# Mutations at the interface between a minibinder and FliS

A site that mixes nonpolar side chains with charged and polar ones poses a chemical trade-off: a binder must shield the former from water without stranding the latter. The target here is FliS, a flagellar secretion chaperone from Betaproteobacteria, and the binder is a three-helix protein of 65 residues.

Target sequence: MFSSRNYSPAGVYAELGRDSDVRSADPHRLIVLLFEGAESAIAIARVHAEQGNVAERGSHISKAIDIIANGLKASLDQQQGGELAIRLAALYDYMVSRLLWANMKNDIPTMDEVHGLLSEIHDAWNQIEPGKQQTR

Starting binder: SLSRDELAQQLRHEFMKNFAKIEDKEEQKEFVEEWIEFLDERFSSDRTEAEKKFMRVAKIVLDLL

In silico complex, binder last:
Amino acid sequence: MFSSRNYSPAGVYAELGRDSDVRSADPHRLIVLLFEGAESAIAIARVHAEQGNVAERGSHISKAIDIIANGLKASLDQQQGGELAIRLAALYDYMVSRLLWANMKNDIPTMDEVHGLLSEIHDAWNQIEPGKQQTR
Amino acid sequence: SLSRDELAQQLRHEFMKNFAKIEDKEEQKEFVEEWIEFLDERFSSDRTEAEKKFMRVAKIVLDLL
Repeated sequence: MFSSRNYSPAGVYAELGRDSDVRSADPHRLIVLLFEGAESAIAIARVHAEQGNVAERGSHISKAIDIIANGLKASLDQQQGGELAIRLAALYDYMVSRLLWANMKNDIPTMDEVHGLLSEIHDAWNQIEPGKQQTR
Repeated sequence: SLSRDELAQQLRHEFMKNFAKIEDKEEQKEFVEEWIEFLDERFSSDRTEAEKKFMRVAKIVLDLL
């Protein structure tokens, strides 16, 4: 690895406009972390829902909503828009609405619905690994 | 010249790209912490939407590490 000046915030700031060509790198690992975090938060909320721990359930549902709305959906701007980005944004909005409802009603099946949707998108995301060409 | 929103969007993209190159969890944590400190110094208290989004993404990532 050469000098990591371009990885420090100050170095990146100094090089903006010159190194904005990002064809060589994909934020894939960060997106996977967000999926895993959201899925984990819903799973933990589900356990608290089963135990009657209303405050803890709500805290973890709020964490999942934050990751979906402010992590996953916010990251779509970096995927260069298009029809897929529009459809994913709508799906994330749906998930947030369902999680709000699930928490208000303590509805475990709805928590499972959202967890399943996240897992499906997560799996699809993993199949589009950087540097791979999915042909045919 | 870049607007504040354009600058924040470009910085966020570089942050995400460079994070993806790091495999070690402790290095990832140090990287994110360094970025949050830098952004706190650079973004004024009257932040644009793009600046708010970037700070939020970085803090979510740190919380997950």

All structures and binding outcomes below are computed, and none is measured. Each mutant is built on the best design so far, the incumbent. Residues belong to the binder unless assigned to FliS.

## Helix 3 and the surface around FliS N70

The F31Q/R56W/D63Y mutant is predicted to bind far worse than the starting design, which remains the incumbent. Originally, F31 grazes FliS Y7, R56 rests against FliS N70, and D63 forms a salt bridge with FliS K63. Tyrosine cannot preserve that charge pair, but the mutant has no reliable pose, so the cause is unresolved.

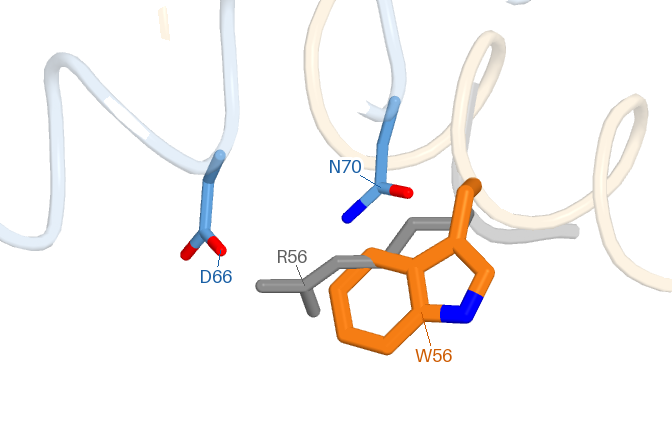
R56W is shown beside FliS D66 and N70, with the old side chain gray, the new one orange and target residues blue. Here and below, any dashes link polar atoms that lie close in one sampled model; a bond that most other predictions lack is treated as absent in the text.

Should the binder carry V57F/I60V, its predicted affinity rises sharply, making this the new incumbent. V57 only skims FliS N70 and A74, whereas F57 reaches FliS L30, L34 and G71. V60 keeps FliS D66 and I67 but gives up N70, and I22 gains contact with FliS Y7. Greater nonpolar burial is a plausible reason, although neither mutation is tested alone.

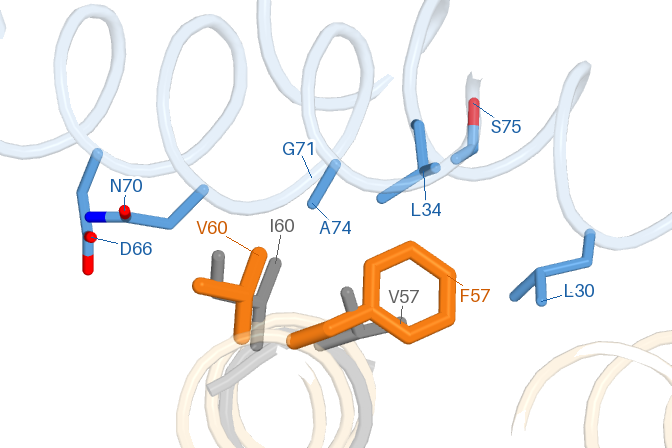
V57F and I60V are shown with FliS L30, L34, D66, N70 and G71.

## Helices 1 and 2 and the FliS amino-terminal region

I22V/E34R/F38Q is expected to weaken binding and is dropped. Loop residue 22 leaves FliS Y7, and residue 34 trades packing against FliS P9 for a glancing contact with FliS F2. F38 covers FliS P9, A10 and Y13, while Q38 finds no stable partner. L11 and A20 also lose contacts, suggesting a broad loss of packing.

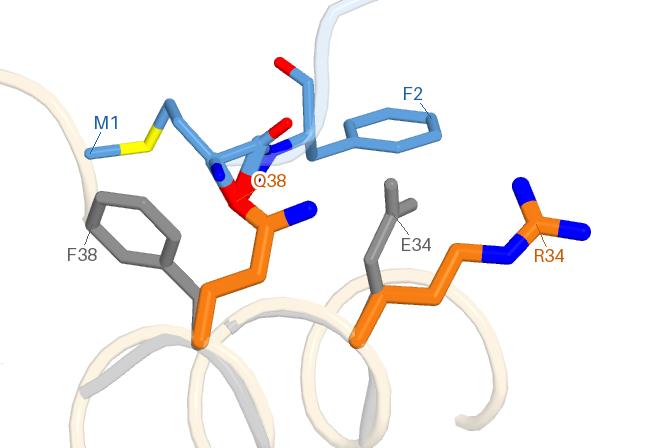
F38Q and E34R are shown near FliS M1 and F2, with the old binder laid onto the new pose.

F19L/E30D is assessed against the incumbent, and its modelled binding is judged far worse. F19 on helix 1 lies against FliS L30 and L33, while E30 on helix 2 has no lasting target contact. The smaller leucine may cover that hydrophobic patch poorly, but this rejected pair cannot be placed with confidence.

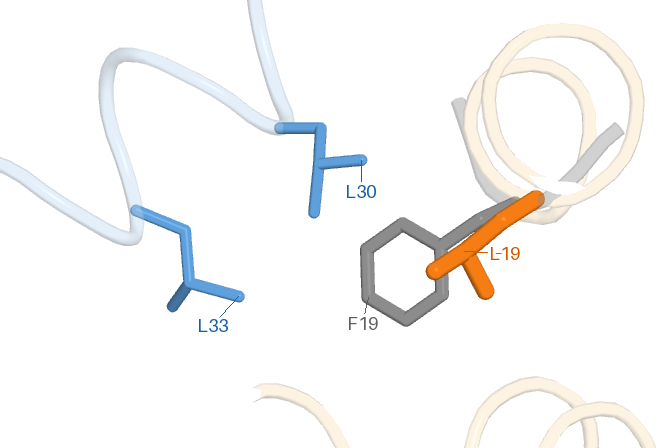
F19L is shown with FliS L30 and L33.

Set against the incumbent, W35I shows inferior computed binding and is discarded. W35 on helix 2 hydrogen-bonds to the FliS Y7 backbone and contacts FliS P9 and V12, whereas I35 merely brushes V12. E14 and I22 also lose their packing. Isoleucine lacks both the broad ring and its hydrogen-bond donor, and either loss could matter.

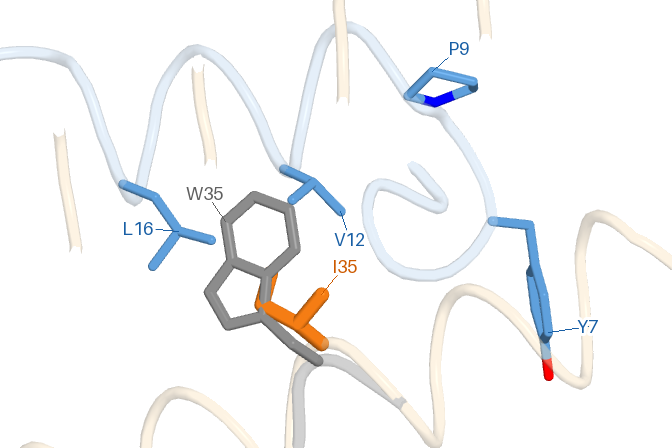
W35I is shown with FliS Y7, P9, V12 and L16.

In predicted binding, E27D is neither a gain nor a loss, so the incumbent stands. E27 on helix 2 has no steady partner, and D27 scarcely reaches FliS F2. Shortening a peripheral side chain while keeping its charge probably changes little.

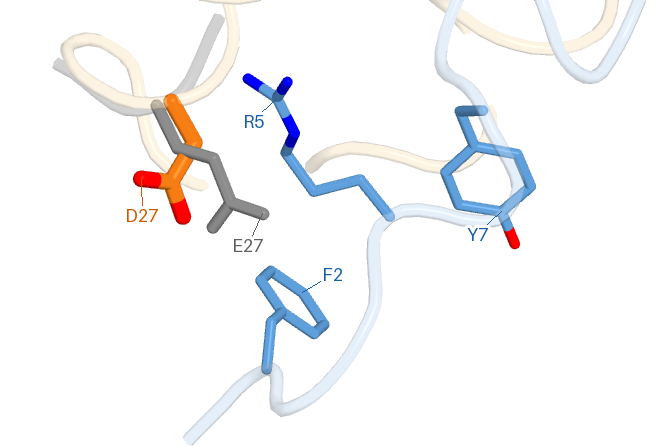
E27D is shown with FliS F2, R5 and Y7.

## Contacts across the three helices

For N18M/F38I/V60E, the modelled interface binds far worse, and the mutant is dropped. In the incumbent, N18 meets FliS Y7, F38 covers FliS P9, A10 and Y13, and V60 sits against FliS D66 and I67. A glutamate at 60 could repel that aspartate, but no dependable pose is available to support this inference.

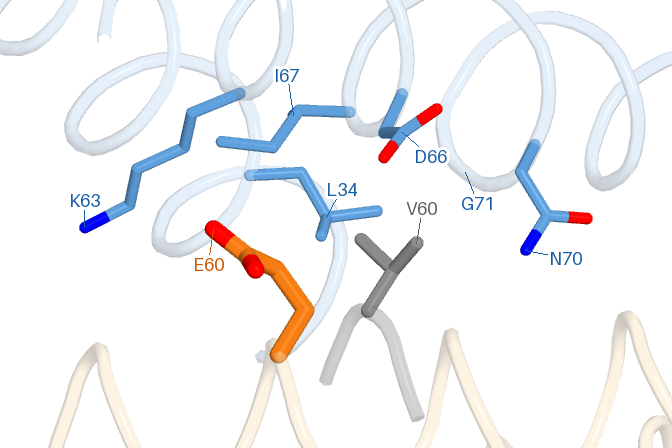
V60E is shown with FliS K63, D66, I67 and N70.

With F15D/K21L, predicted affinity falls steeply, and the incumbent stays. Both helix 1 residues start with only faint contacts, F15 to FliS L30 and K21 to FliS A25, and the mutant's placement is uncertain. These contacts do not explain so large a loss, though replacing an aromatic ring with a charge might disturb the binder's own packing.

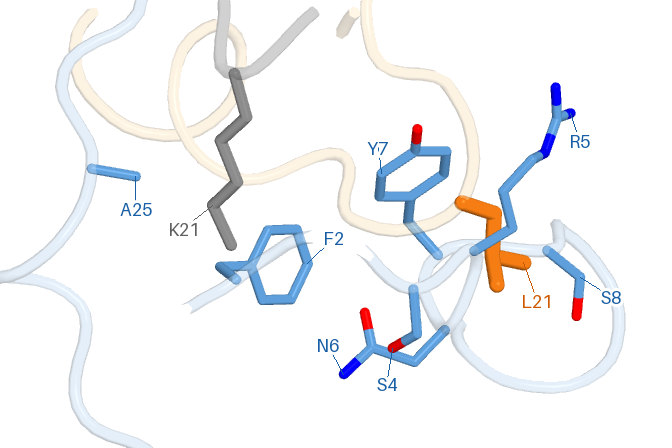
K21L is shown near FliS Y7 and A25, with the mutant laid onto the earlier design's pose.

## Helix 1 and the surface around FliS L30 and Q78

R12Q is expected to improve binding and is carried forward. R12 only grazes FliS A74 and D77, whereas Q12 settles against FliS Q78. The shorter, neutral amide appears to fit this polar edge better.

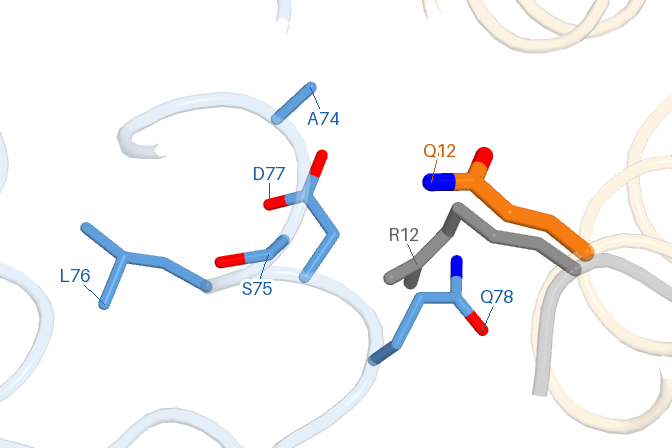
R12Q is shown with FliS A74, D77 and Q78.

Compared with the incumbent, M16W/R56K is judged far worse in predicted binding and is rejected. W16 retains methionine's contacts with FliS P27, L30, S75 and Q78 and adds FliS I31, but nearby F19, A20 and K21 lose packing. K56 still meets FliS N70 but lacks arginine's salt bridge to FliS D66. Either crowding by the ring or the lost charge pair could be responsible.

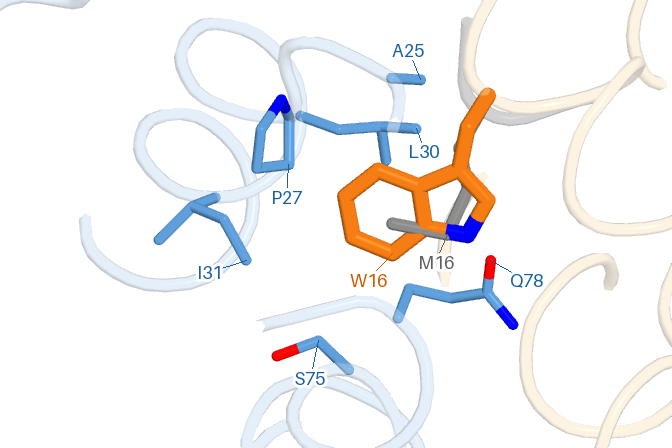
M16W is shown with FliS P27, L30, I31, S75 and Q78.

M16R/I22L/W35Y is set against the incumbent, and its computed binding is inferior, so it is not kept. R16 loses FliS P27 but hydrogen-bonds to FliS S75. L22 gains packing against FliS Y7 and a backbone hydrogen bond to FliS R29. Y35 keeps FliS P9 while losing FliS V12 and the bond to the Y7 backbone. That echoes W35I, but contacts also shift elsewhere, and no single cause is isolated.

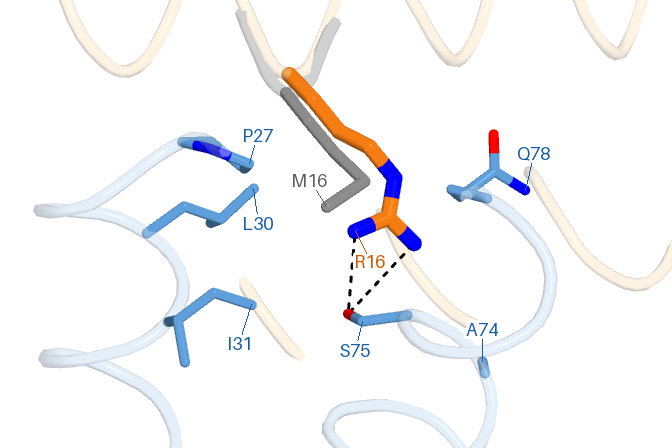
M16R is shown with FliS P27, L30, S75 and Q78.

In predicted binding, E14G/N18D/F57L is an improvement and becomes the incumbent. Residues 14 and 18 release FliS V12 and Y7, respectively, and L57 keeps FliS G71 without reaching L30 or L34. Meanwhile, F15 engages FliS L30, F19 engages FliS R29, and Q12 hydrogen-bonds to the FliS A74 backbone. Q12 and M16 leave FliS Q78, and K53 loses its salt bridge to FliS D77. The combination may seat helix 1 more favorably.

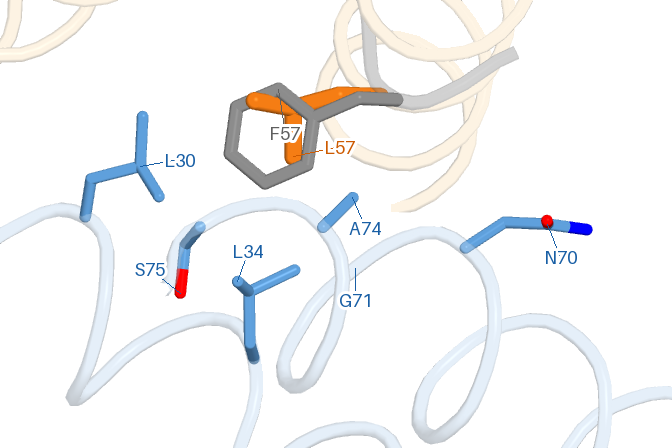
F57L is shown with FliS L30, L34 and G71.

## The interface rim and the end of helix 3

The Q10L/E23Y/K53V mutant is predicted to bind far worse and is discarded. Where the old residues make only slight contact, L10 meets FliS L16 and V22, and Y23 meets FliS R29. V53, like lysine, touches FliS A74. However, F15 loses FliS L30 and F19 loses FliS R29, so the peripheral gains may come at the expense of central packing.

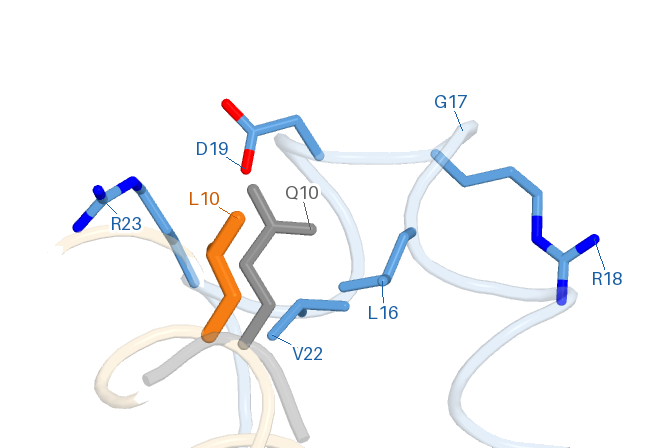
Q10L is shown with FliS L16, G17 and V22.

Should the binder carry M16A/K17R, its predicted affinity holds about steady, and the incumbent remains. A16 gives up most of methionine's contact with FliS P27, L30 and S75. R17 keeps FliS A25 and adds FliS V22 and a salt bridge to FliS E15, while H13 gains FliS R23. The gains and losses may cancel.

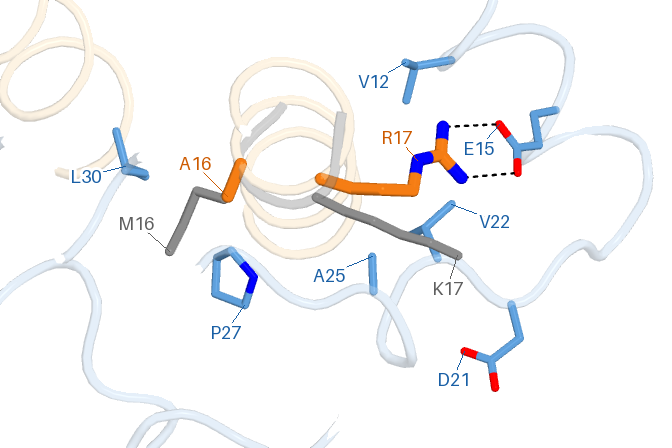
K17R and M16A are shown with FliS E15, V22, A25, P27 and L30.

Q10E/L64M is expected to weaken binding greatly and is dropped. Residue 10 loses a faint contact with FliS G17, while M64 on helix 3 meets FliS L33, L34 and I67 just as leucine does. These local contacts explain little. Elsewhere, F15, F19 and L65 lose FliS L30, R29 and L33, respectively, which suggests a less snug fit overall.

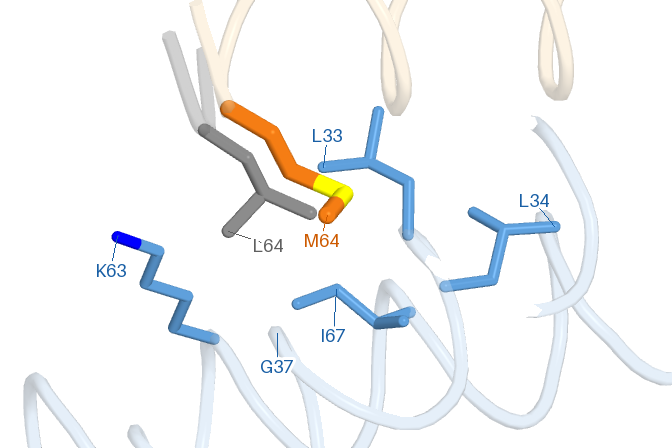
L64M is shown with FliS L33, L34 and I67.

K17I is assessed against the incumbent, and its modelled binding is judged roughly equivalent, so K17 stays. I17 extends the contact with FliS A25 to D26 and P27. E34 gains a salt bridge to FliS R5, while F19 loses FliS R29. The added contacts bring no evident net benefit.

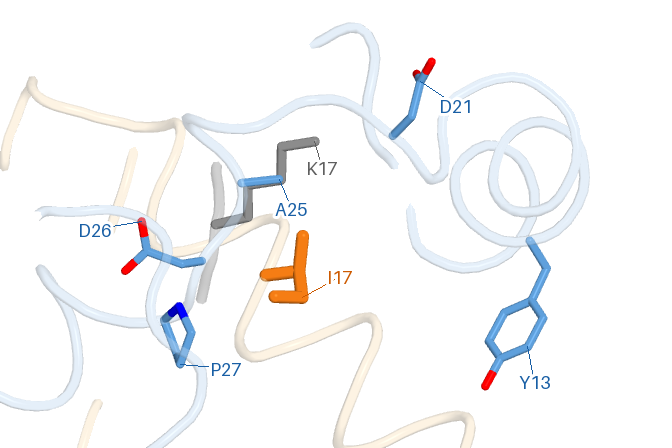
K17I is shown with FliS A25, D26 and P27.

## The whole interface

The best design carries R12Q/E14G/N18D/V57L/I60V. It has a confidently modelled interface and is predicted to bind far better than the starting design.

Final binder: SLSRDELAQQLQHGFMKDFAKIEDKEEQKEFVEEWIEFLDERFSSDRTEAEKKFMRLAKVVLDLL

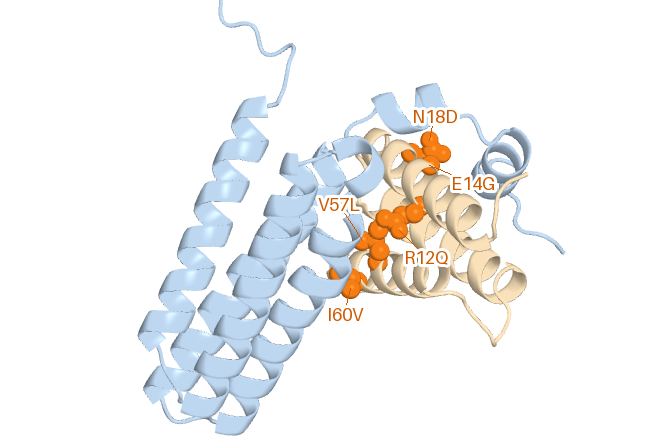
The final complex is shown with FliS pale blue, the binder pale orange and side chains that differ from the start as orange spheres.

The predictions favor a nonpolar face, built from helices 1 and 3, over FliS P27, L30, L33, L34 and I67. Aromatic F15 and F19, flexible M16, small A20, and aliphatic V60, V61, L64 and L65 carry it, with L57 against FliS G71. At the edges, the models favor a neutral amide at 12 over arginine, and tryptophan at 35 over isoleucine. R56 supplies a hydrogen bond to FliS N70, while position 17 accepts lysine or isoleucine.

The predictions disfavor combinations that put acids at 10, 15 or 60, shrink F19 or F38, place tryptophan or arginine at 16, or replace R56 or L64. These cautions come from grouped mutations, so individual blame is uncertain. Overall, the predictions favor preserving the packing around FliS L30 and L33 over adding peripheral contacts at its expense.